The target is a penicillinase repressor from Bacteroidota, with the sequence MKLSGAEEELMNFLWDLKKAYLKDLLEKYPEPKPALTTISTLLKRMQDKNFVDYESEGKARLYFPLVSKEAYFGKHLQGLIKNFFNDSPAQFASFFATETSLTEAQLQELKSMIDDQLNRKK

Our starting binder is a nanobody, numbered sequentially along its chain: QWQLVESGGGLVQAGGSLRLSCTASGFTVSDNTMGWYRQTAGNEREWVAFILTNGETYYADSVKGRFTISRDNAKNTVYLQMNSLKPEDTAVYYCAAKDPFTGRSSWGQGTPVTVSS

A model of the two together, with the target as the first chain:
């Protein structure tokens, strides 16, 4: 299950705040801000998808994430690799290394990280 | 088939402690958001605590500072350590697994906790 662009924007605010009332989420938006009903509709959809939940505090709802940012983007990366890189992490890594204008130091850091991962599999 | 089995409930005096356990089968607890809910008669289940796949924990304000959620990946088990128990903590406690990528929610059978005054 994937979030829409509008839902991802809202979810990023919630991940940043960790817990938030609807007004706290509204304050994260740049001008012009969406209507509160727009935000509550998005939250309902996200809750139906099991991305968020809330605790009732009197009349207010305190929202929190059910999925970490890392888990969400890890799943998306897997989908990208499958759909656009022939389910090949090597093809993705080649594309990433070529397209992000990495410095020599950054390339050496990536090589070290890969070596560390290989040692852990032993 | 995903299954969750709770244990550790019982009767305890106010100010006491209990440790609830939830052992999972059919899936790995560290790959899912795991949590505890509680329910009193005539009320909806209320959220108590969650632990996300990355280890971040979230607590309802009513239990913060008194309850601790944790997991033991080797035992495929999630715990709820409940300290400084109050009579208002009396409820049936349910373990839950939440998977937003499949829309699946799995629940345990519930373990009753009674806190006497």

Every structure and binding effect here is computed, and none is measured.

## Design 1: Y59F and P100L

We begin with two swaps in the binder. Y59, in CDR2, hydrogen-bonds through its backbone to the target's K19, while P100, in CDR3, rests against target residues N50, F51 and V67. The predicted effect of Y59F and P100L on binding is neutral, so the starting design remains our baseline.

The phenylalanine loses the bond to K19, and the leucine keeps only V67. Among other shifts, binder T53 gains a hydrogen bond to target S68, which may offset the losses.

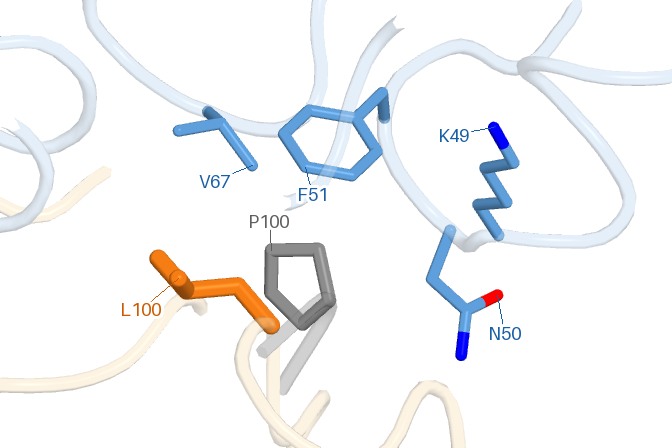
P100L beside target K49, N50, F51 and V67, with the old side chain gray, the new one orange and the target's residues blue. These views use one predicted model apiece and draw its polar contacts as dashes; the text follows the consensus of the predictions, so the two can differ.

## Design 2: S105N

S105, in CDR3, only grazes the target's N50. In the prediction, changing it to asparagine seems to do nothing much, and the baseline stays. The variant's modelled pose is too uncertain to tell us what the asparagine touches.

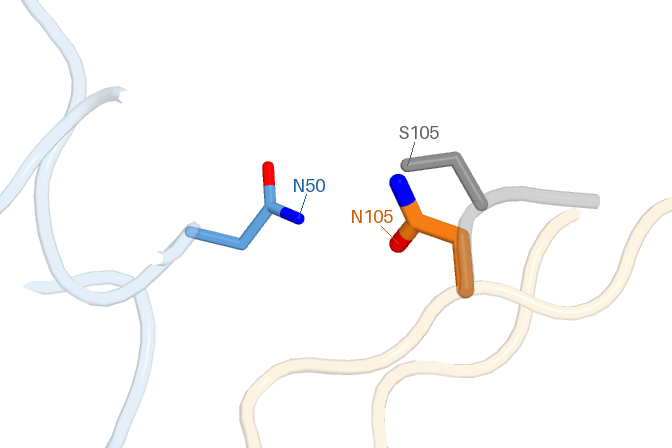
S105N beside target N50.

## Design 3: D99S

D99 also sits in CDR3, just brushing target N50. Against the baseline, D99S raises predicted affinity, and we carry it forward.

The serine makes no more contact than the aspartate did, although nearby binder F101 now leans on target A71. Perhaps removing the charge lets the loop settle differently, but the contacts offer little explanation.

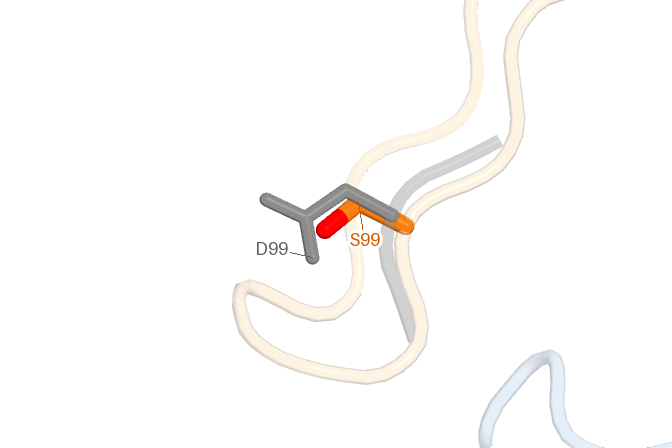
D99S, with no target residue close enough to be drawn.

## Design 4: P100Q and T102D

P100 lies against target N50, F51 and V67, and its CDR3 neighbour T102 hardly reaches target M1. For P100Q with T102D, the computed verdict is improved binding, and both swaps join the baseline.

The glutamine keeps the proline's packing, hydrogen-bonds to the backbone of N50 and pairs backbone to backbone with M1. That makes chemical sense, since glutamine has hydrogen-bond donors in both side chain and backbone, while proline has neither. Binder S99 and W47 also gain bonds to target N50 and Y54, respectively. The aspartate still hardly reaches M1, but this design alone cannot divide the credit.

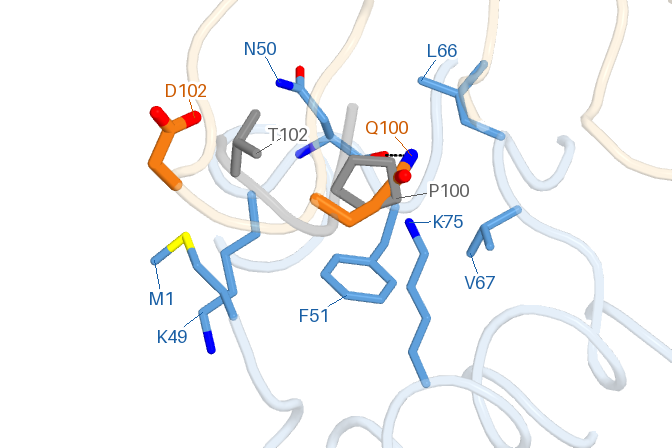
P100Q and T102D with target residues including M1, N50, F51 and V67.

## Design 5: L52F

Over in CDR2, L52 nestles against target L66 and V67. The prediction is that L52F may make the binder less potent than the baseline, so we keep leucine.

Phenylalanine holds those contacts and extends to target S68, but polar contacts rearrange elsewhere. Binder W47, for instance, loses its bond to target Y54. The larger ring may be nudging the rest of the interface out of place.

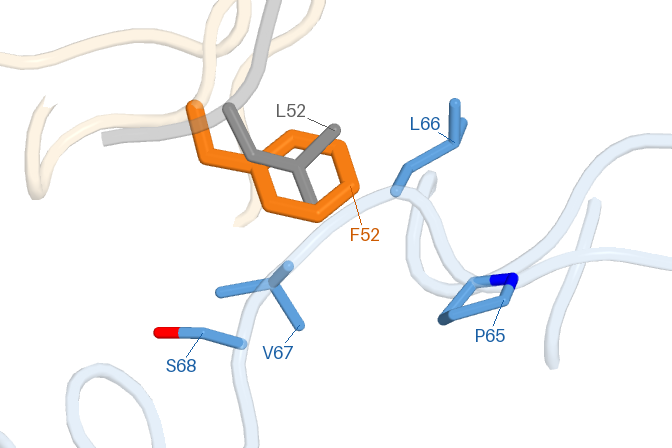
L52F beside target P65, L66, V67 and S68.

## Design 6: Q100V

Binder Q100 bonds to the backbones of target M1 and N50 while lying against N50, F51 and V67. According to the prediction, the Q100V variant binds worse than the baseline, and we set it aside.

Valine preserves the packing but loses the hydrogen bonds. This suggests that covering the patch is only part of the glutamine's job.

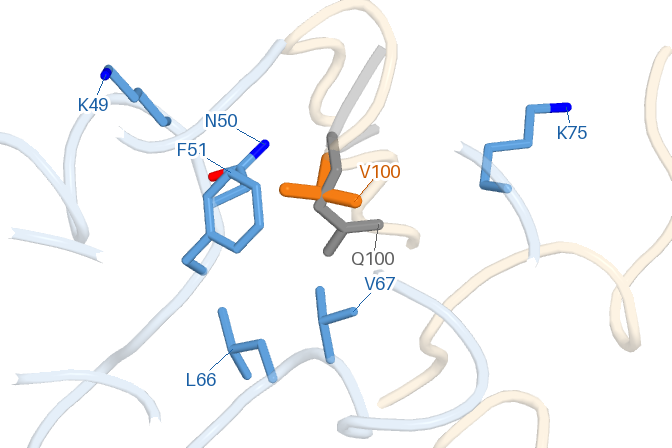
Q100V with target residues including N50, F51 and V67.

## Design 7: D102L

D102, in CDR3, has only a glancing contact with target M1. The computed effect of D102L is a reduction in binding, so aspartate stays.

Leucine finds no lasting partner, and neighbouring binder G103 loses its backbone bond to target N50. A plausible reading is that a polar residue here supports the loop's shape while scarcely touching the target itself.

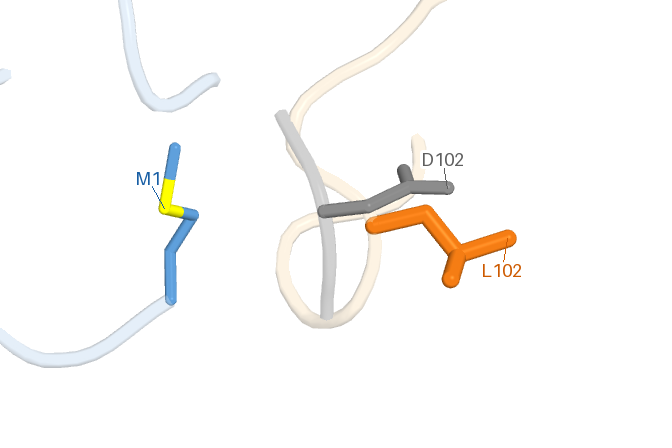
D102L beside target M1.

## Design 8: Q100Y

Now tyrosine replaces Q100, the glutamine that bonds to target M1 and N50 and covers F51 and V67. In the model, this change seems to hurt, and the baseline stands.

Tyrosine keeps M1, F51 and V67 and even bonds to the backbone of target A71. It lets go of N50, however, and binder W47 loses its bond to target Y54. Apparently the new bond does not make up for these losses.

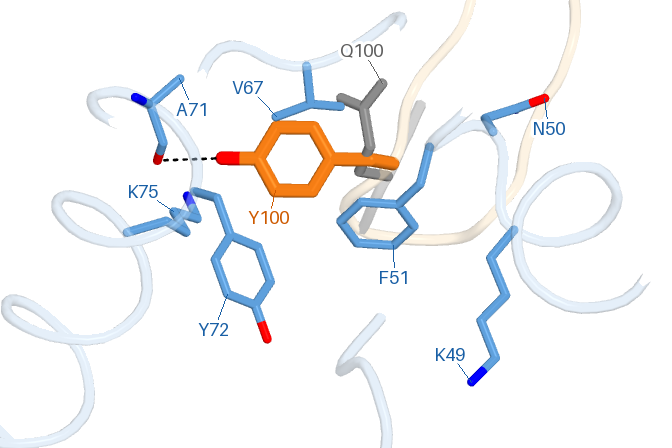
Q100Y with target residues including N50, F51, V67 and A71.

## Design 9: K98T and D102W

Both swaps fall in CDR3, where K98 rests on target N50 and D102 skims target M1. Relative to the baseline, K98T with D102W sharply lowers predicted affinity, and neither is kept.

The model cannot place this variant reliably. Losing the lysine, adding a bulky tryptophan, or both could be responsible.

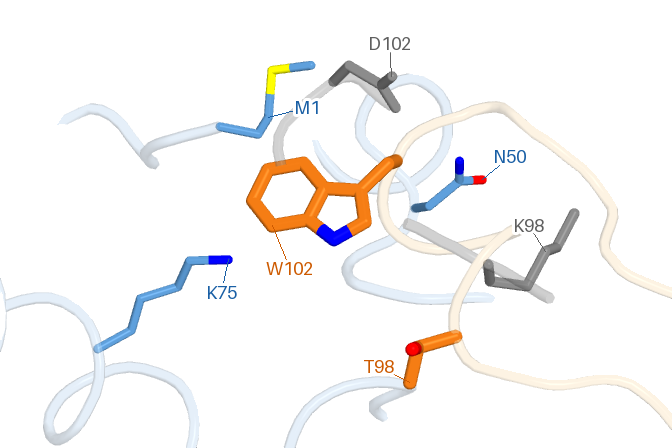
K98T and D102W with target M1, N50 and K75.

## Design 10: Y58R and Q100P

Y58, in CDR2, lies across target K19, F64 and P65, and Q100 ties CDR3 to target M1 and N50. For Y58R with Q100P, the computed call is greatly weakened binding, so we leave both behind.

Proline keeps the packing at position 100 but gives up the hydrogen bonds. Arginine merely grazes P65, and its positive charge may be unwelcome near K19. New salt bridges, from binder D61 to target K19 and from binder K98 to target D53, do not rescue the design. We cannot separate the costs of the two swaps.

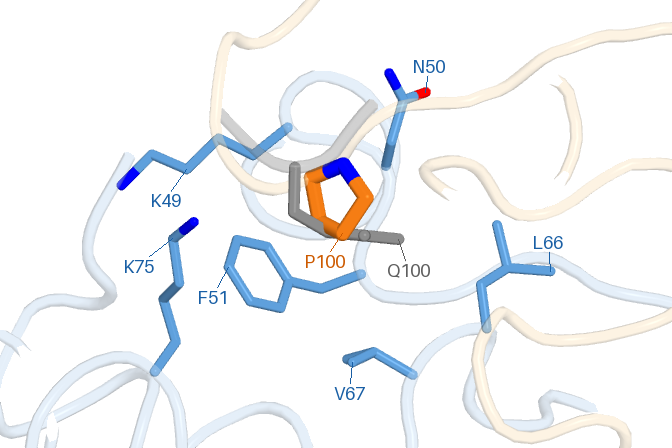
Q100P with target residues including N50, F51 and V67.

## Design 11: G103S

G103, in CDR3, uses its backbone to hydrogen-bond to target N50. The prediction is that G103S may leave the binder about as potent as the baseline, so glycine remains.

Serine preserves that bond and adds contact with target K49. There seems to be room for a small side chain here, but little reward for it.

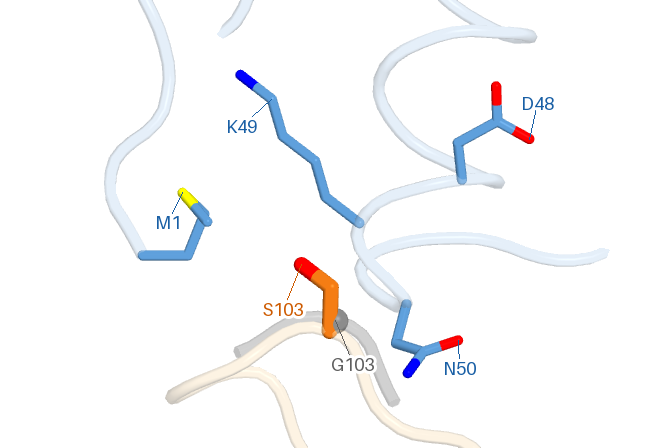
G103S beside target M1, D48, K49 and N50.

## Design 12: N54T

Binder N54, in CDR2, sits against target S68. According to the prediction, the N54T variant binds far worse than the baseline, and we drop it.

There is no dependable pose to explain why. Asparagine can adopt turn conformations that branched threonine tolerates poorly, so the loop may be disturbed, but that is conjecture.

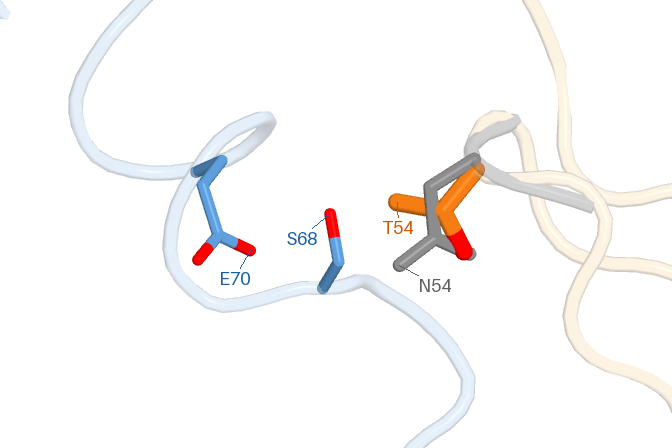
N54T laid onto the earlier design's pose, beside target S68 and E70.

## Design 13: K98L and S105V

Binder K98 leans on target N50, and binder S105 just reaches the same residue. The predicted effect of K98L with S105V is a large reduction in binding, leaving the baseline as it is.

Again the pose is unreliable. Putting hydrophobic side chains around a polar asparagine may be the trouble, though we cannot say how much each swap contributes.

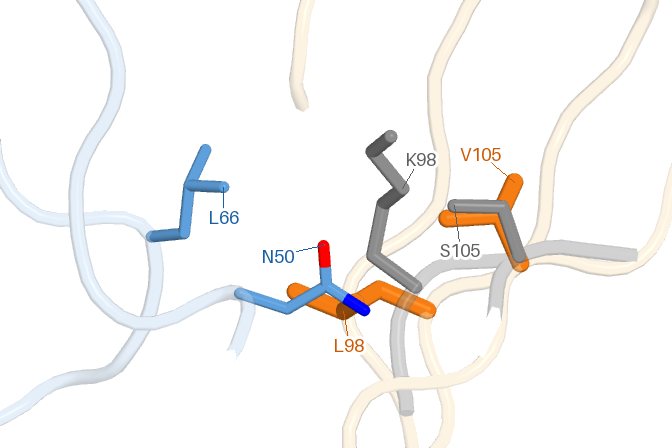
K98L and S105V laid onto the earlier design's pose, beside target N50 and L66.

## Design 14: K98Y

This time K98, with its contact to target N50, changes alone. In the model, K98Y seems to hurt badly, so lysine stays.

We have no trustworthy contacts to inspect. Still, every design so far that removes this lysine fares much worse, which suggests that its charge or its long, flexible shape matters to the interface or to CDR3 itself.

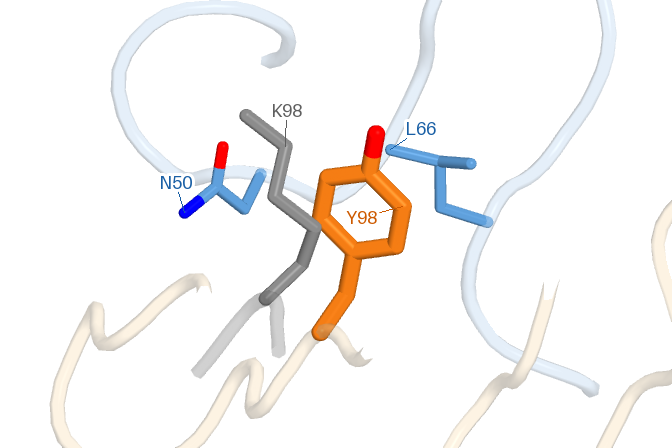
K98Y beside target N50 and L66.

## Design 15: Q100L

Leucine is close in size to Q100, the residue engaging target M1, N50, F51 and V67. Against the baseline, Q100L lowers predicted affinity and is not kept.

Of those partners only V67 remains, and a new bond from binder N54 to target E70 is evidently too little compensation. Valine, tyrosine, proline and leucine all lack the glutamine's bond to the N50 backbone, making that the likeliest common cause.

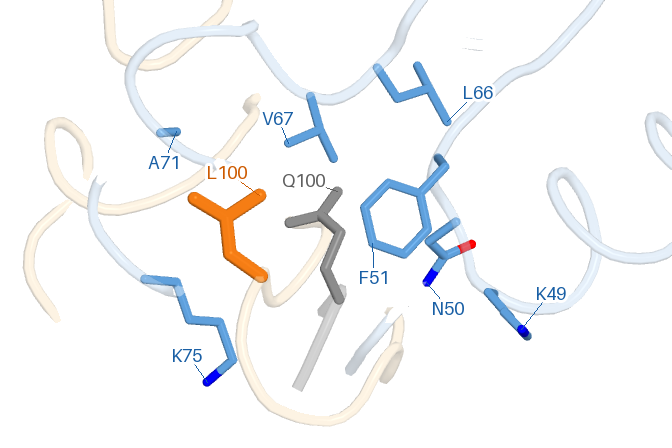
Q100L with target residues including N50, F51 and V67.

## Design 16: Y58I

Back in CDR2, isoleucine replaces Y58, which spans target K19, F64 and P65. For Y58I, the computed verdict is greatly improved binding, and this becomes the baseline.

Isoleucine touches only F64. Binder F50 gains contact with target D53, while binder E56 loses its salt bridge to target K18. A compact hydrophobic side chain may fit F64 better and let its neighbours settle closer, although the contacts alone do not explain so large a gain.

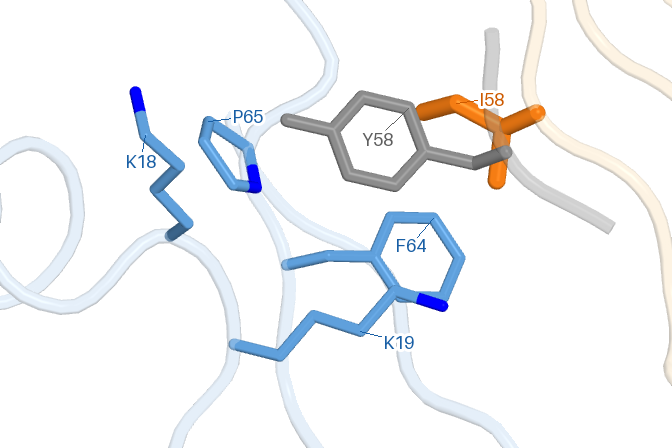
Y58I beside target K18, K19, F64 and P65.

## Design 17: F101D and G103S

In CDR3, F101 and G103 bond through their backbones to target M1 and N50, respectively. The prediction is that F101D with G103S may leave the binder about equally potent, so the baseline is unchanged.

Both backbone bonds survive. The aspartate adds a salt bridge to target K75, and the serine again touches target K49. Charged groups give up favourable contact with water when they pair, which may be why the bridge brings no clear benefit.

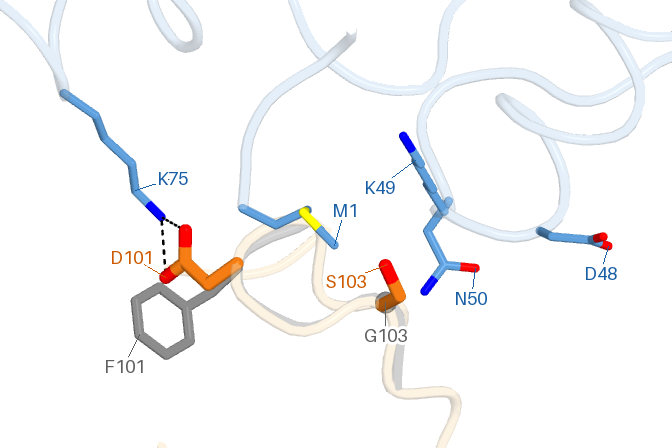
F101D and G103S with target M1, D48, K49, N50 and K75.

## The best design

The best design overall carries Y58I, D99S, P100Q and T102D. It is predicted to bind far better than the start, with moderate confidence in its modelled interface.

Its sequence is QWQLVESGGGLVQAGGSLRLSCTASGFTVSDNTMGWYRQTAGNEREWVAFILTNGETIYADSVKGRFTISRDNAKNTVYLQMNSLKPEDTAVYYCAAKSQFDGRSSWGQGTPVTVSS

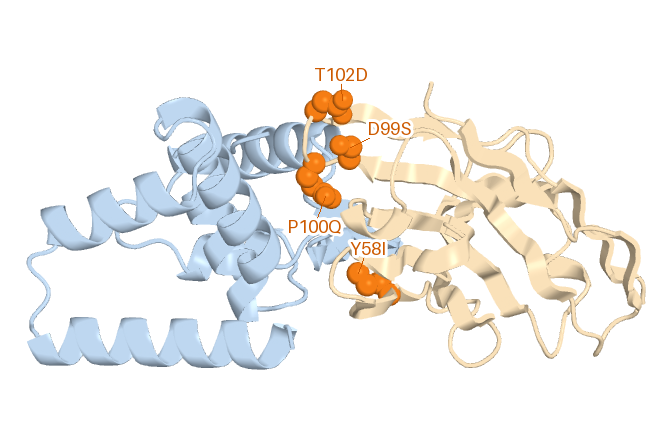
The whole final complex, with the target pale blue, the binder pale orange and the side chains that differ from the start shown as orange spheres.

## What this target wants

The predictions favour a CDR3 that surrounds target N50 with hydrogen bonds, many of them from the binder's backbone. Glutamine is preferred at binder position 100, where it bonds to target M1 and N50 while covering F51 and V67. Around it, they favour lysine at 98, serine over aspartate at 99, and aspartate over leucine at 102. Positions 101 and 103 work through their backbones and tolerate the swaps we have seen.

Over target F64, L66 and V67, the predictions favour hydrophobic packing by binder T33, W47, F50, L52 and I58, with aliphatic side chains doing better than aromatic rings at 52 and 58. They also favour asparagine over threonine at binder position 54, beside target S68.

They argue against replacing the binder's K98, trading its polar residues at 100 and 102 for hydrophobic ones, and adding side-chain bulk simply to touch more of the target.